# Redesigning a Nanobody Interface on a Roadblock/LAMTOR2 Domain

## The target and its site

The target is a Roadblock/LAMTOR2 domain-containing protein, and the sequence shown may be one domain of it. The binder is a nanobody, a single antibody domain that reaches its target mainly through three loops, CDR1 to CDR3. Structures and binding effects alike are computed here, not measured in a laboratory.

Target sequence: MADLNSSCAELVGNVNDALGAAVVDLSSGLLLAAHHTVPYFTQSYLDAVAAAAVDMFRGKTITTVEQLLANQRGTAVQNSIKEVQMSTEHTYHFMSVIPGKENCLLVLITGRKANLGMGWSSLRTALPNVASMCP

Starting nanobody sequence: QVQLVESGGGLVQAGGSLRLSCAASGFTDNSYDYAWYRQAPGKEREWVAAIFPIGGITRYADSVKGRFTISRDNAKNTVYLQMNSLKPEDTAVYYCNVRKISPSGDIQYYWGQGTQVTVSA

A model of the two together, with the target as the first chain:
């Protein structure tokens, strides 16, 4: 029987140049699960990544934009960011809201030698299993 | 050995206040994330508040925002939950939770045994 930490470990093992994976609760900023292979992924580092993810997916700036879009479209626009690809000088970050669990986010972090397409394919393949274990 | 001991629960009338404490021992530093969860009878455990060491950031569930305040005293390795303007729907067992990234890279969870809060109408 798999748990969220083991799902993160499996994802890391499936992707070339993967450094770590995590499941983030977007409502609290708390890590629900993680696995990493590098010493510098400290608690403080992962907390900062989680806080940044919360800001990107649920922060005031994005919710303001969503309100403007809702007014222009005449329909509700809420929690509309589903995926984020972020590239830093040394890493790729693949982030996806988990289908059916709107406050859960799966994050994969790789070095720059990873294939972007394979990173997304592997992350998306992991989503159903991770979703079954999220609150 | 990590241990978390909650205290401060009890019976209080609606509109009243309680302060919960979570004393932590067996930790080597104070870099952990602390959270409060609660579980009402017949319901799933739900998140209430979190406090992070970085930046002194605090977060709250919508149902308690403005009424509850989480804080920490690093010298005592203790986390508090100040609960004001209590409502009957706040009745639950309140659990302290700590999570830390292990040396193997996984999240490790530590839970206290809980303290009962009962809010009468």
């Amino acid at each position: 029987m798999a748990d969220l930490n083991s799902s993160c470990a499996e994802l890391v093992g499936n992707v070339n140049d993967a450094l770590g994976a995590a499941v983030v609760d977007l409502s609290s900023g708390l890590l629900l699960a993680a696995h990493h292979t590098v010493p510098y992924f400290t608690q403080s580092y992962l907390d900062a990544v989680a806080a940044a993810a919360v800001d990107m997916f649920r922060g005031k700036t994005i919710t303001t934009v969503e309100q403007l879009l809702a007014n222009q479209r005449g329909t509700a626009v809420q929690n509309s960011i589903k995926e984020v690809q972020m590239s830093t000088e040394h890493t790729y970050h693949f982030m996806s809201v988990i289908p059916g669990k709107e406050n859960c986010l799966l994050v994969l972090i790789t070095g720059r030698k990873a294939n972007l397409g394979m990173g997304w394919s592997s992350l998306r393949t992991a989503l159903p299993n991770v979703a079954s274990m999220c609150p | 050995q990590v241990q978390l001991v909650e205290s401060g629960g009890g019976l209080v009338q609606a509109g009243g206040s309680l302060r919960l404490s979570c004393a932590a021992s067996g930790f080597t530093d104070n870099s952990y994330d602390y959270a409060w969860y609660r579980q009402a009878p017949g319901k799933e455990r739900e998140w209430v508040a979190a406090i992070f060491p970085i930046g002194g950031i605090t977060r709250y569930a919508d149902s308690v925002k403005g009424r509850f305040t989480i804080s920490r005293d690093n010298a005592k390795n203790t986390v508090y939950l100040q609960m004001n303007s209590l409502k009957p729907e706040d009745t639950a067992v309140y659990y302290c939770n700590v999570r830390k990234i292990s040396p193997s890279g996984d999240i490790q969870y530590y839970w206290g045994q809980g303290t009962q809060v009962t809010v009468s109408a």

Both chains are numbered sequentially, so nanobody positions do not follow a standard antibody scheme.

The site on the target combines three surfaces. A loop, Ser27 to Leu31, leads into a strand, Leu32 to His36, and helices beside them supply Asn5, Gln43, Leu46, Asp47 and Val54. The site is therefore part greasy, part polar, with exposed strand backbone available for hydrogen bonds.

In the starting model, CDR3 does most of the work. The nanobody's Ile107 lies against target Leu31, Ala33 and Ala34, and its backbone hydrogen-bonds to Asn5. Gly105 pairs backbone to backbone with His35 and His36, while the side chains of Arg99 and Tyr109 hydrogen-bond to the target's backbone. From CDR2, Ala50, Phe52 and Arg59 cover the loop and nearby helix, helped by framework Trp47. In CDR1, Asp33 hydrogen-bonds to Gln43 but sits close to Asp47, which has the same charge.

Each round below tests one or two changes against the baseline, the best design so far.

## Round 1: Arg59 to Ile with Gly105 to Asn

Changing Arg59 to Ile in CDR2 and Gly105 to Asn in CDR3 is predicted to destabilize the complex strongly, so the baseline stays. Arg59 rests on target Ser28 and Val54, and Gly105 pairs with the strand at His35 and His36. The model finds no reliable placement for the variant, so its new contacts cannot be read. Asn adds a side chain where Gly has none, which may crowd the strand, but the two changes cannot be separated.

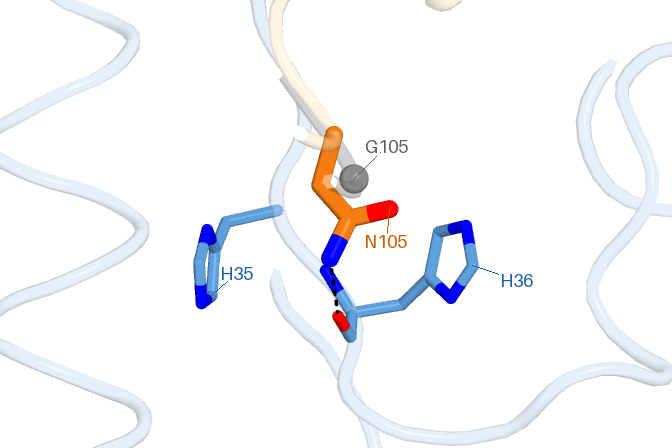
Gly105 to Asn near target His35 and His36, with the old side chain gray, the new one orange and the target's residues blue. The close-ups each come from a single predicted structure, whose polar contacts are dashed; only those that persist from model to model count as bonds in the text.

## Round 2: Arg59 to Asp

Here Arg59 alone becomes Asp, and the change is predicted to be strongly deleterious. The baseline is kept. Arg59 contacts Ser28 and Val54, and target Asp55 follows Val54 in the same helix. Replacing a positive side chain with a negative one near that acid plausibly costs binding in the prediction, although the variant's own pose is too uncertain to confirm it.

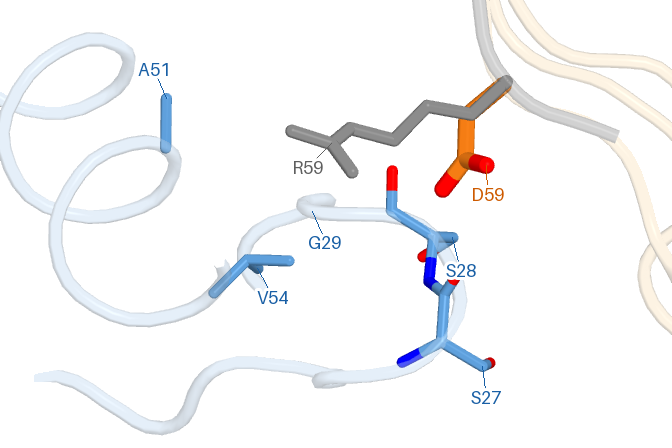
Arg59 to Asp, laid onto the earlier design's pose, near target Ser27, Ser28, Gly29, Ala51 and Val54.

## Round 3: Ala50 to Arg with Arg59 to Asn

Two CDR2 changes, Ala50 to Arg and Arg59 to Asn, are together predicted to diminish binding greatly, and neither is carried forward. Ala50 is a small residue against target Leu30; Arg59 reaches Ser28 and Val54. The pair moves a positive charge from one position to the other, and a long, charged side chain may suit the space beside Leu30 poorly. With no dependable pose, the blame cannot be divided.

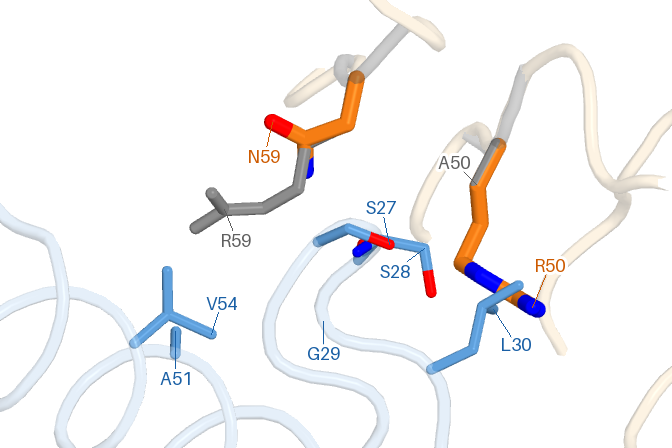
Ala50 to Arg and Arg59 to Asn, laid onto the earlier design's pose, near target Ser27, Ser28, Gly29, Leu30, Ala51 and Val54.

## Round 4: Phe52 to Tyr

Phe52 to Tyr, also in CDR2, is predicted to destabilize the complex, so Phe52 remains. Its ring lies against target Gly29, Leu30 and Asp47. Tyr keeps the ring and adds one hydroxyl; a likely reason for the loss is that this polar group is unwelcome in a mostly greasy contact. The model does not place the variant confidently enough to show what happens to it.

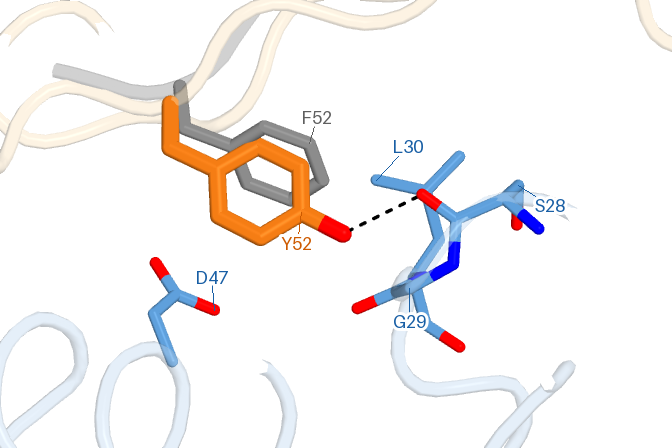
Phe52 to Tyr near target Ser28, Gly29, Leu30 and Asp47.

## Round 5: Arg59 to Trp

Replacing Arg59 with Trp is predicted to be strongly deleterious, leaving the baseline unchanged. Trp offers a large aromatic surface to the area around Ser28 and Val54, but it lacks the positive charge of Arg. That missing charge may matter, as with the other replacements at this position. Again, no trustworthy pose is available to show the new contacts.

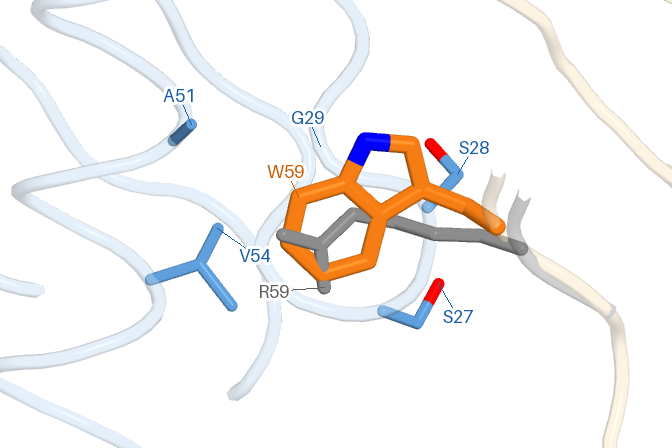
Arg59 to Trp near target Ser27, Ser28, Gly29, Ala51 and Val54.

## Round 6: Ser31 to Leu

In CDR1, Ser31 to Leu is predicted to be neutral, and the baseline keeps Ser31. This residue sits at the edge of the interface, and both Ser and Leu make only slight contact with target Gln43. Elsewhere in the model, the nanobody's Ile54 gains contact with Ser44 while Arg59 loses Val54. A side chain with so little to touch has little to offer, whether polar or greasy.

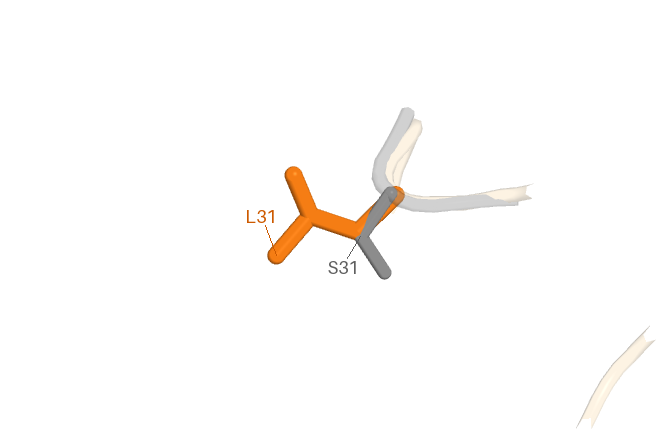
Ser31 to Leu, with no target residue close enough to be drawn.

## Round 7: Ile107 to Leu

Ile107 to Leu, in CDR3, is predicted to stabilize the complex, and Leu107 joins the baseline. Ile107 already touches Leu31, Ala33 and Ala34, with a backbone hydrogen bond to Asn5. Leu keeps all of these, adds contact with Leu32 and pairs backbone to backbone with Ala34. The neighboring Gly105 loses its pairing with His35. Leu has the same number of atoms as Ile but a different branching, which probably fits this greasy strand better.

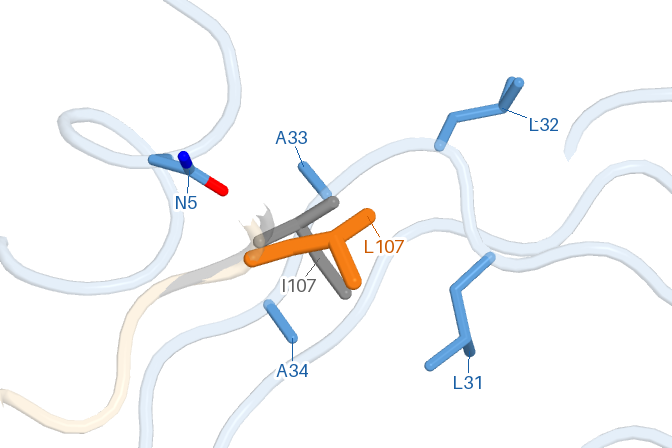
Ile107 to Leu near target Asn5, Leu31, Leu32, Ala33 and Ala34.

## Round 8: Asp33 to Ala

Asp33 to Ala, in CDR1, is predicted to boost binding, and the change is carried forward. It gives up a hydrogen bond to Gln43, but it also removes a negative charge held close to target Asp47. Ala33 makes only marginal contact with Leu30 and Asp47, while the nanobody's Tyr32 now rests on Gln43. Relief from the like-charge clash is the likeliest explanation.

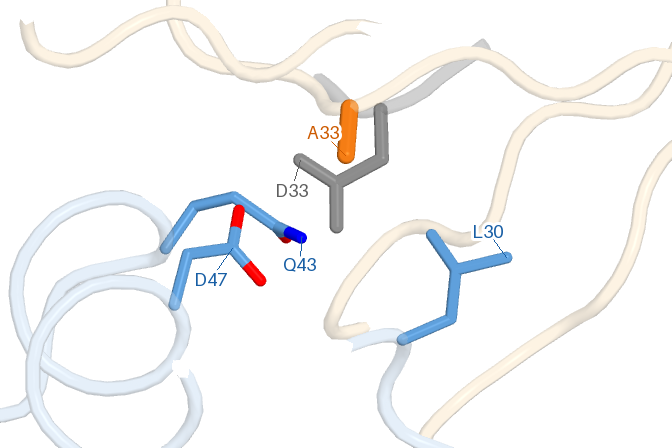
Asp33 to Ala near target Leu30, Gln43 and Asp47.

## Round 9: Leu107 to Ile

Returning Leu107 to Ile, now with Ala33 in place, is predicted to be deleterious, so Leu107 stays. Ile keeps the backbone hydrogen bond to Asn5 and the contacts with Leu31, Ala33 and Ala34. It loses the contact with Leu32 and the backbone pairing with Ala34. The shape of Leu appears to suit this strand better, with or without Asp33.

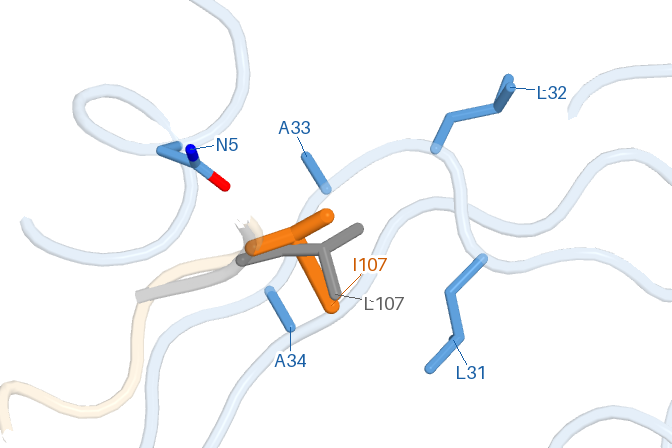
Leu107 to Ile near target Asn5, Leu31, Leu32, Ala33 and Ala34.

## Round 10: Leu107 to Phe

Leu107 to Phe is predicted to destabilize the complex strongly, and the baseline is unchanged. The listed contacts do not explain this: Phe touches the same four residues, Leu31 to Ala34, and keeps the backbone bonds to Asn5 and Ala34. The larger, rigid ring may fit only under strain, but that is a guess from size alone.

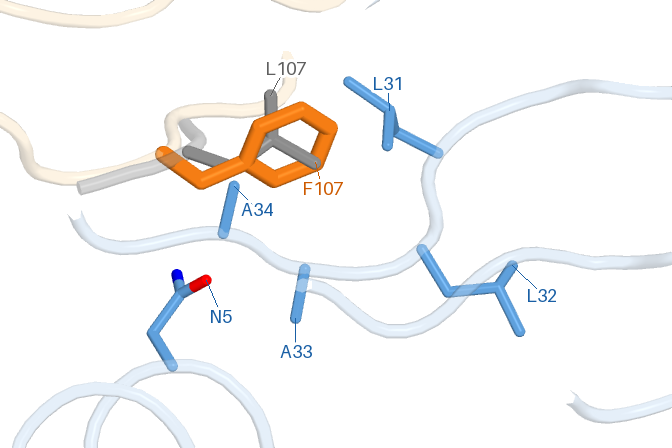
Leu107 to Phe near target Asn5, Leu31, Leu32, Ala33 and Ala34.

## Round 11: Asp106 to Phe with Tyr109 to Trp

Two CDR3 changes, Asp106 to Phe and Tyr109 to Trp, are together predicted to be beneficial, and both enter the baseline. Asp106 touches Asn5 and hydrogen-bonds to His35. Phe106 gives up that bond but covers Asn5, Ala9 and His35, and Gly105 gains a backbone hydrogen bond to His35. Trp109 keeps Tyr's contact with Leu32 and the side-chain hydrogen bond to its backbone. The visible gains are around position 106, where a greasy ring may offer more surface, but the pair is not tested separately.

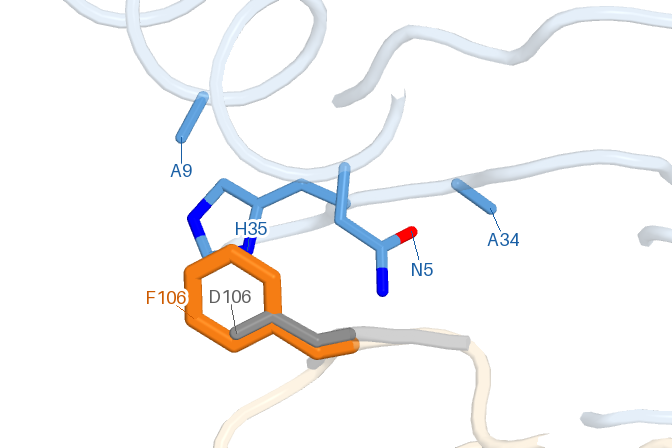
Asp106 to Phe near target Asn5, Ala9, Ala34 and His35.

## Round 12: Arg99 to Ser

Arg99 to Ser, in CDR3, is predicted to diminish binding, so Arg99 is retained. Its side chain lies on Leu30 and hydrogen-bonds to the backbone of Leu31, while its own backbone bonds to Gln43. Ser preserves only the backbone bond. It is probably too short to replace the rest.

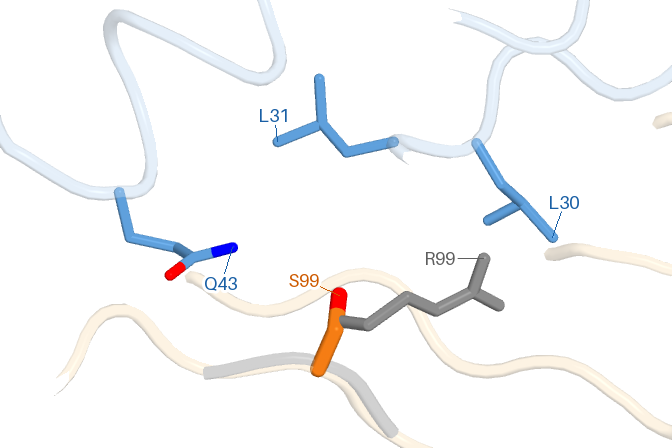
Arg99 to Ser near target Leu30, Leu31 and Gln43.

## Round 13: Ile54 to Val with Arg59 to Glu

The CDR2 changes Ile54 to Val and Arg59 to Glu are jointly predicted to be deleterious, and neither is kept. Ile54 only grazes target Ser44, and Val54 in the nanobody has no steady contact. Arg59 rests on Ser28, which Glu59 scarcely reaches. Glu also puts a negative charge near target Asp55, a plausible source of the loss, though this round alone cannot assign it.

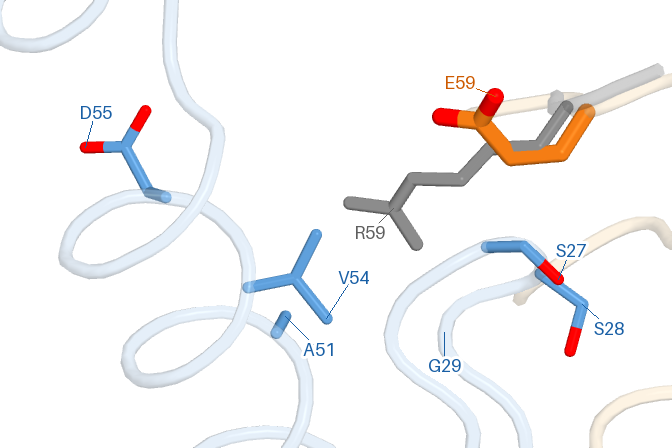
Arg59 to Glu near target Ser27, Ser28, Gly29, Ala51, Val54 and Asp55.

## Round 14: Ser31 to Arg

Ser31 to Arg is predicted to be neutral, and Ser31 remains. Both residues make the same faint contacts with Gln43, Ser44 and Asp47. Although Arg could in principle attract Asp47, the model shows no salt bridge, which fits the lack of benefit.

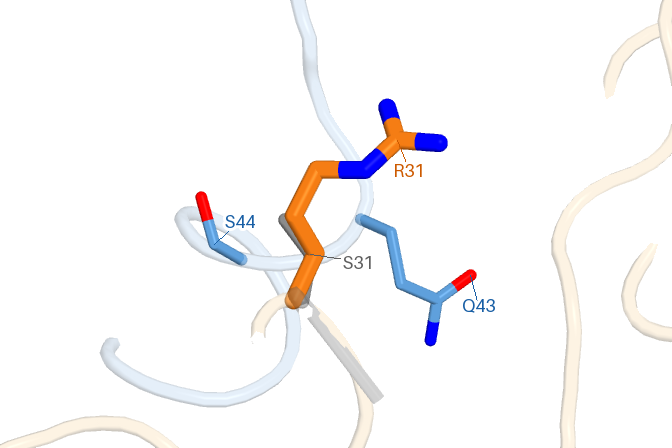
Ser31 to Arg near target Gln43 and Ser44.

## Round 15: Leu107 to Ile, beside Phe106 and Trp109

With Phe106 and Trp109 now in the baseline, Leu107 to Ile is again predicted to destabilize the complex, and it is set aside. The contact with Leu32 and the backbone pairing with Ala34 disappear once more. Elsewhere, Arg59 gains contact with Val54 and a salt bridge to Asp55, and Ile101 touches Gln43. These gains evidently do not offset the poorer fit at 107 in the prediction.

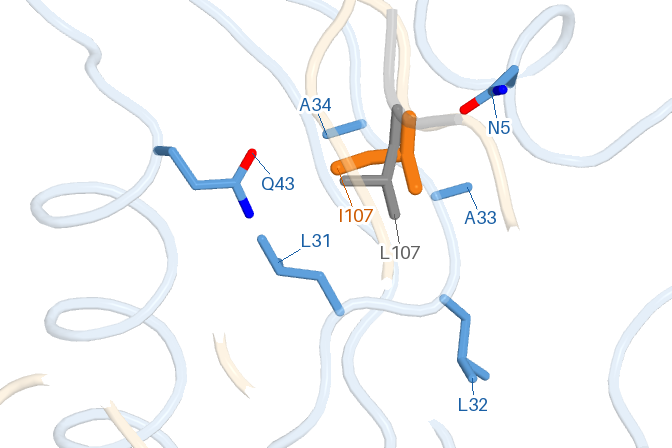
Leu107 to Ile near target Asn5, Leu31, Leu32, Ala33, Ala34 and Gln43.

## Round 16: Leu107 to Val

Leu107 to Val is predicted to be deleterious, so Leu107 stays. Like Ile, Val loses Leu32 and the backbone pairing with Ala34, while keeping Asn5, Leu31, Ala33 and Ala34. Ile101 gains Gln43, but Gly105 loses its hydrogen bond to His35. Val is also smaller than Leu, so it probably fills the greasy surface less well.

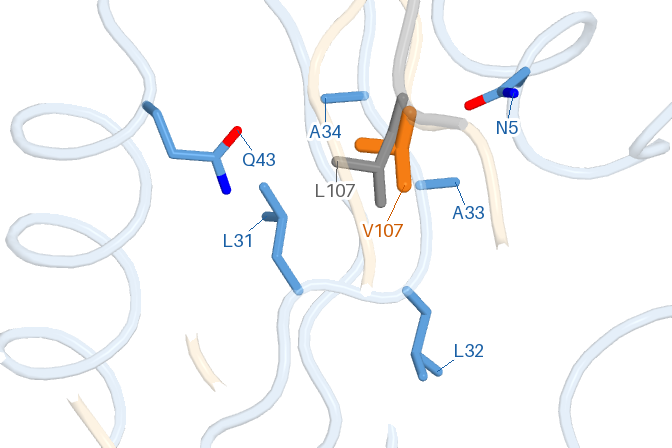
Leu107 to Val near target Asn5, Leu31, Leu32, Ala33, Ala34 and Gln43.

## Round 17: Ile54 to Val

Ile54 to Val, made alone, is predicted to be neutral, and the baseline keeps Ile54. The side chain moves from a faint touch on Ser44 to no steady contact, so little is lost. Since the same change accompanied Arg59 to Glu in Round 13, the predicted harm there most likely comes from Glu59.

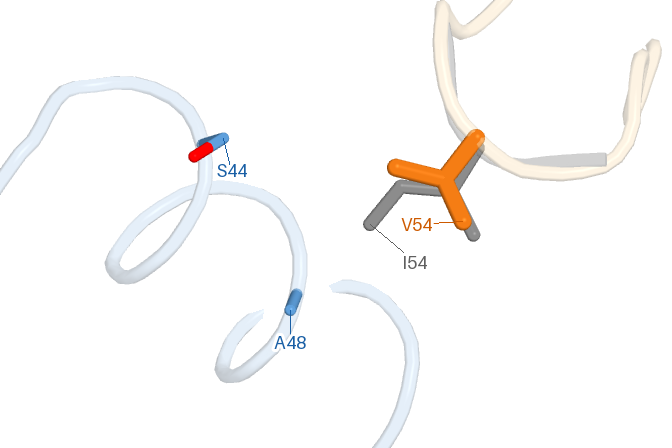
Ile54 to Val near target Ser44 and Ala48.

## The final design

The best design is the baseline from Round 11. It carries Asp33 to Ala, Asp106 to Phe, Ile107 to Leu and Tyr109 to Trp, and is predicted to bind far better than the start.

Final nanobody sequence: QVQLVESGGGLVQAGGSLRLSCAASGFTDNSYAYAWYRQAPGKEREWVAAIFPIGGITRYADSVKGRFTISRDNAKNTVYLQMNSLKPEDTAVYYCNVRKISPSGFLQWYWGQGTQVTVSA

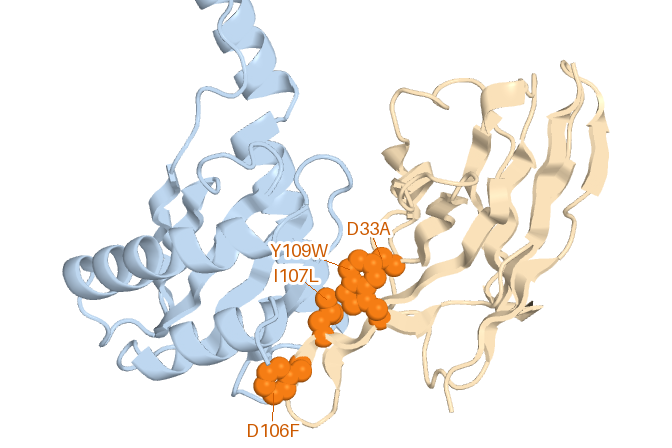
The whole final complex, with the target pale blue, the nanobody pale orange and the side chains that differ from the start shown as orange spheres.

## What this target wants from a binder

The predictions favor a CDR3 that lies along the target's strand and fills its greasy surface. Position 107 is the clearest case: Leu is preferred over Ile, Val and Phe, so the side chain should be greasy and of the right shape, not simply larger. Phe at 106 and Trp at 109 are favored as a pair, with their separate shares unknown. Arg99 should keep its long side chain, which reaches both Leu30 and the backbone of Leu31.

On CDR2, Arg59 is best left alone. Asp and Trp each fail there in the predictions, and Ile, Asn and Glu fail in combinations, which suggests a need for positive charge near Asp55. Phe52 is preferred over Tyr against Leu30. Ala50 and Gly105 changed only alongside Arg59, so keeping them small is a cautious choice, not a proven need.

Near Asp47, the predictions favor avoiding a negative charge, as Asp33 to Ala shows. Positions 31 and 54 lie at the edge, where the tested changes matter little on their own.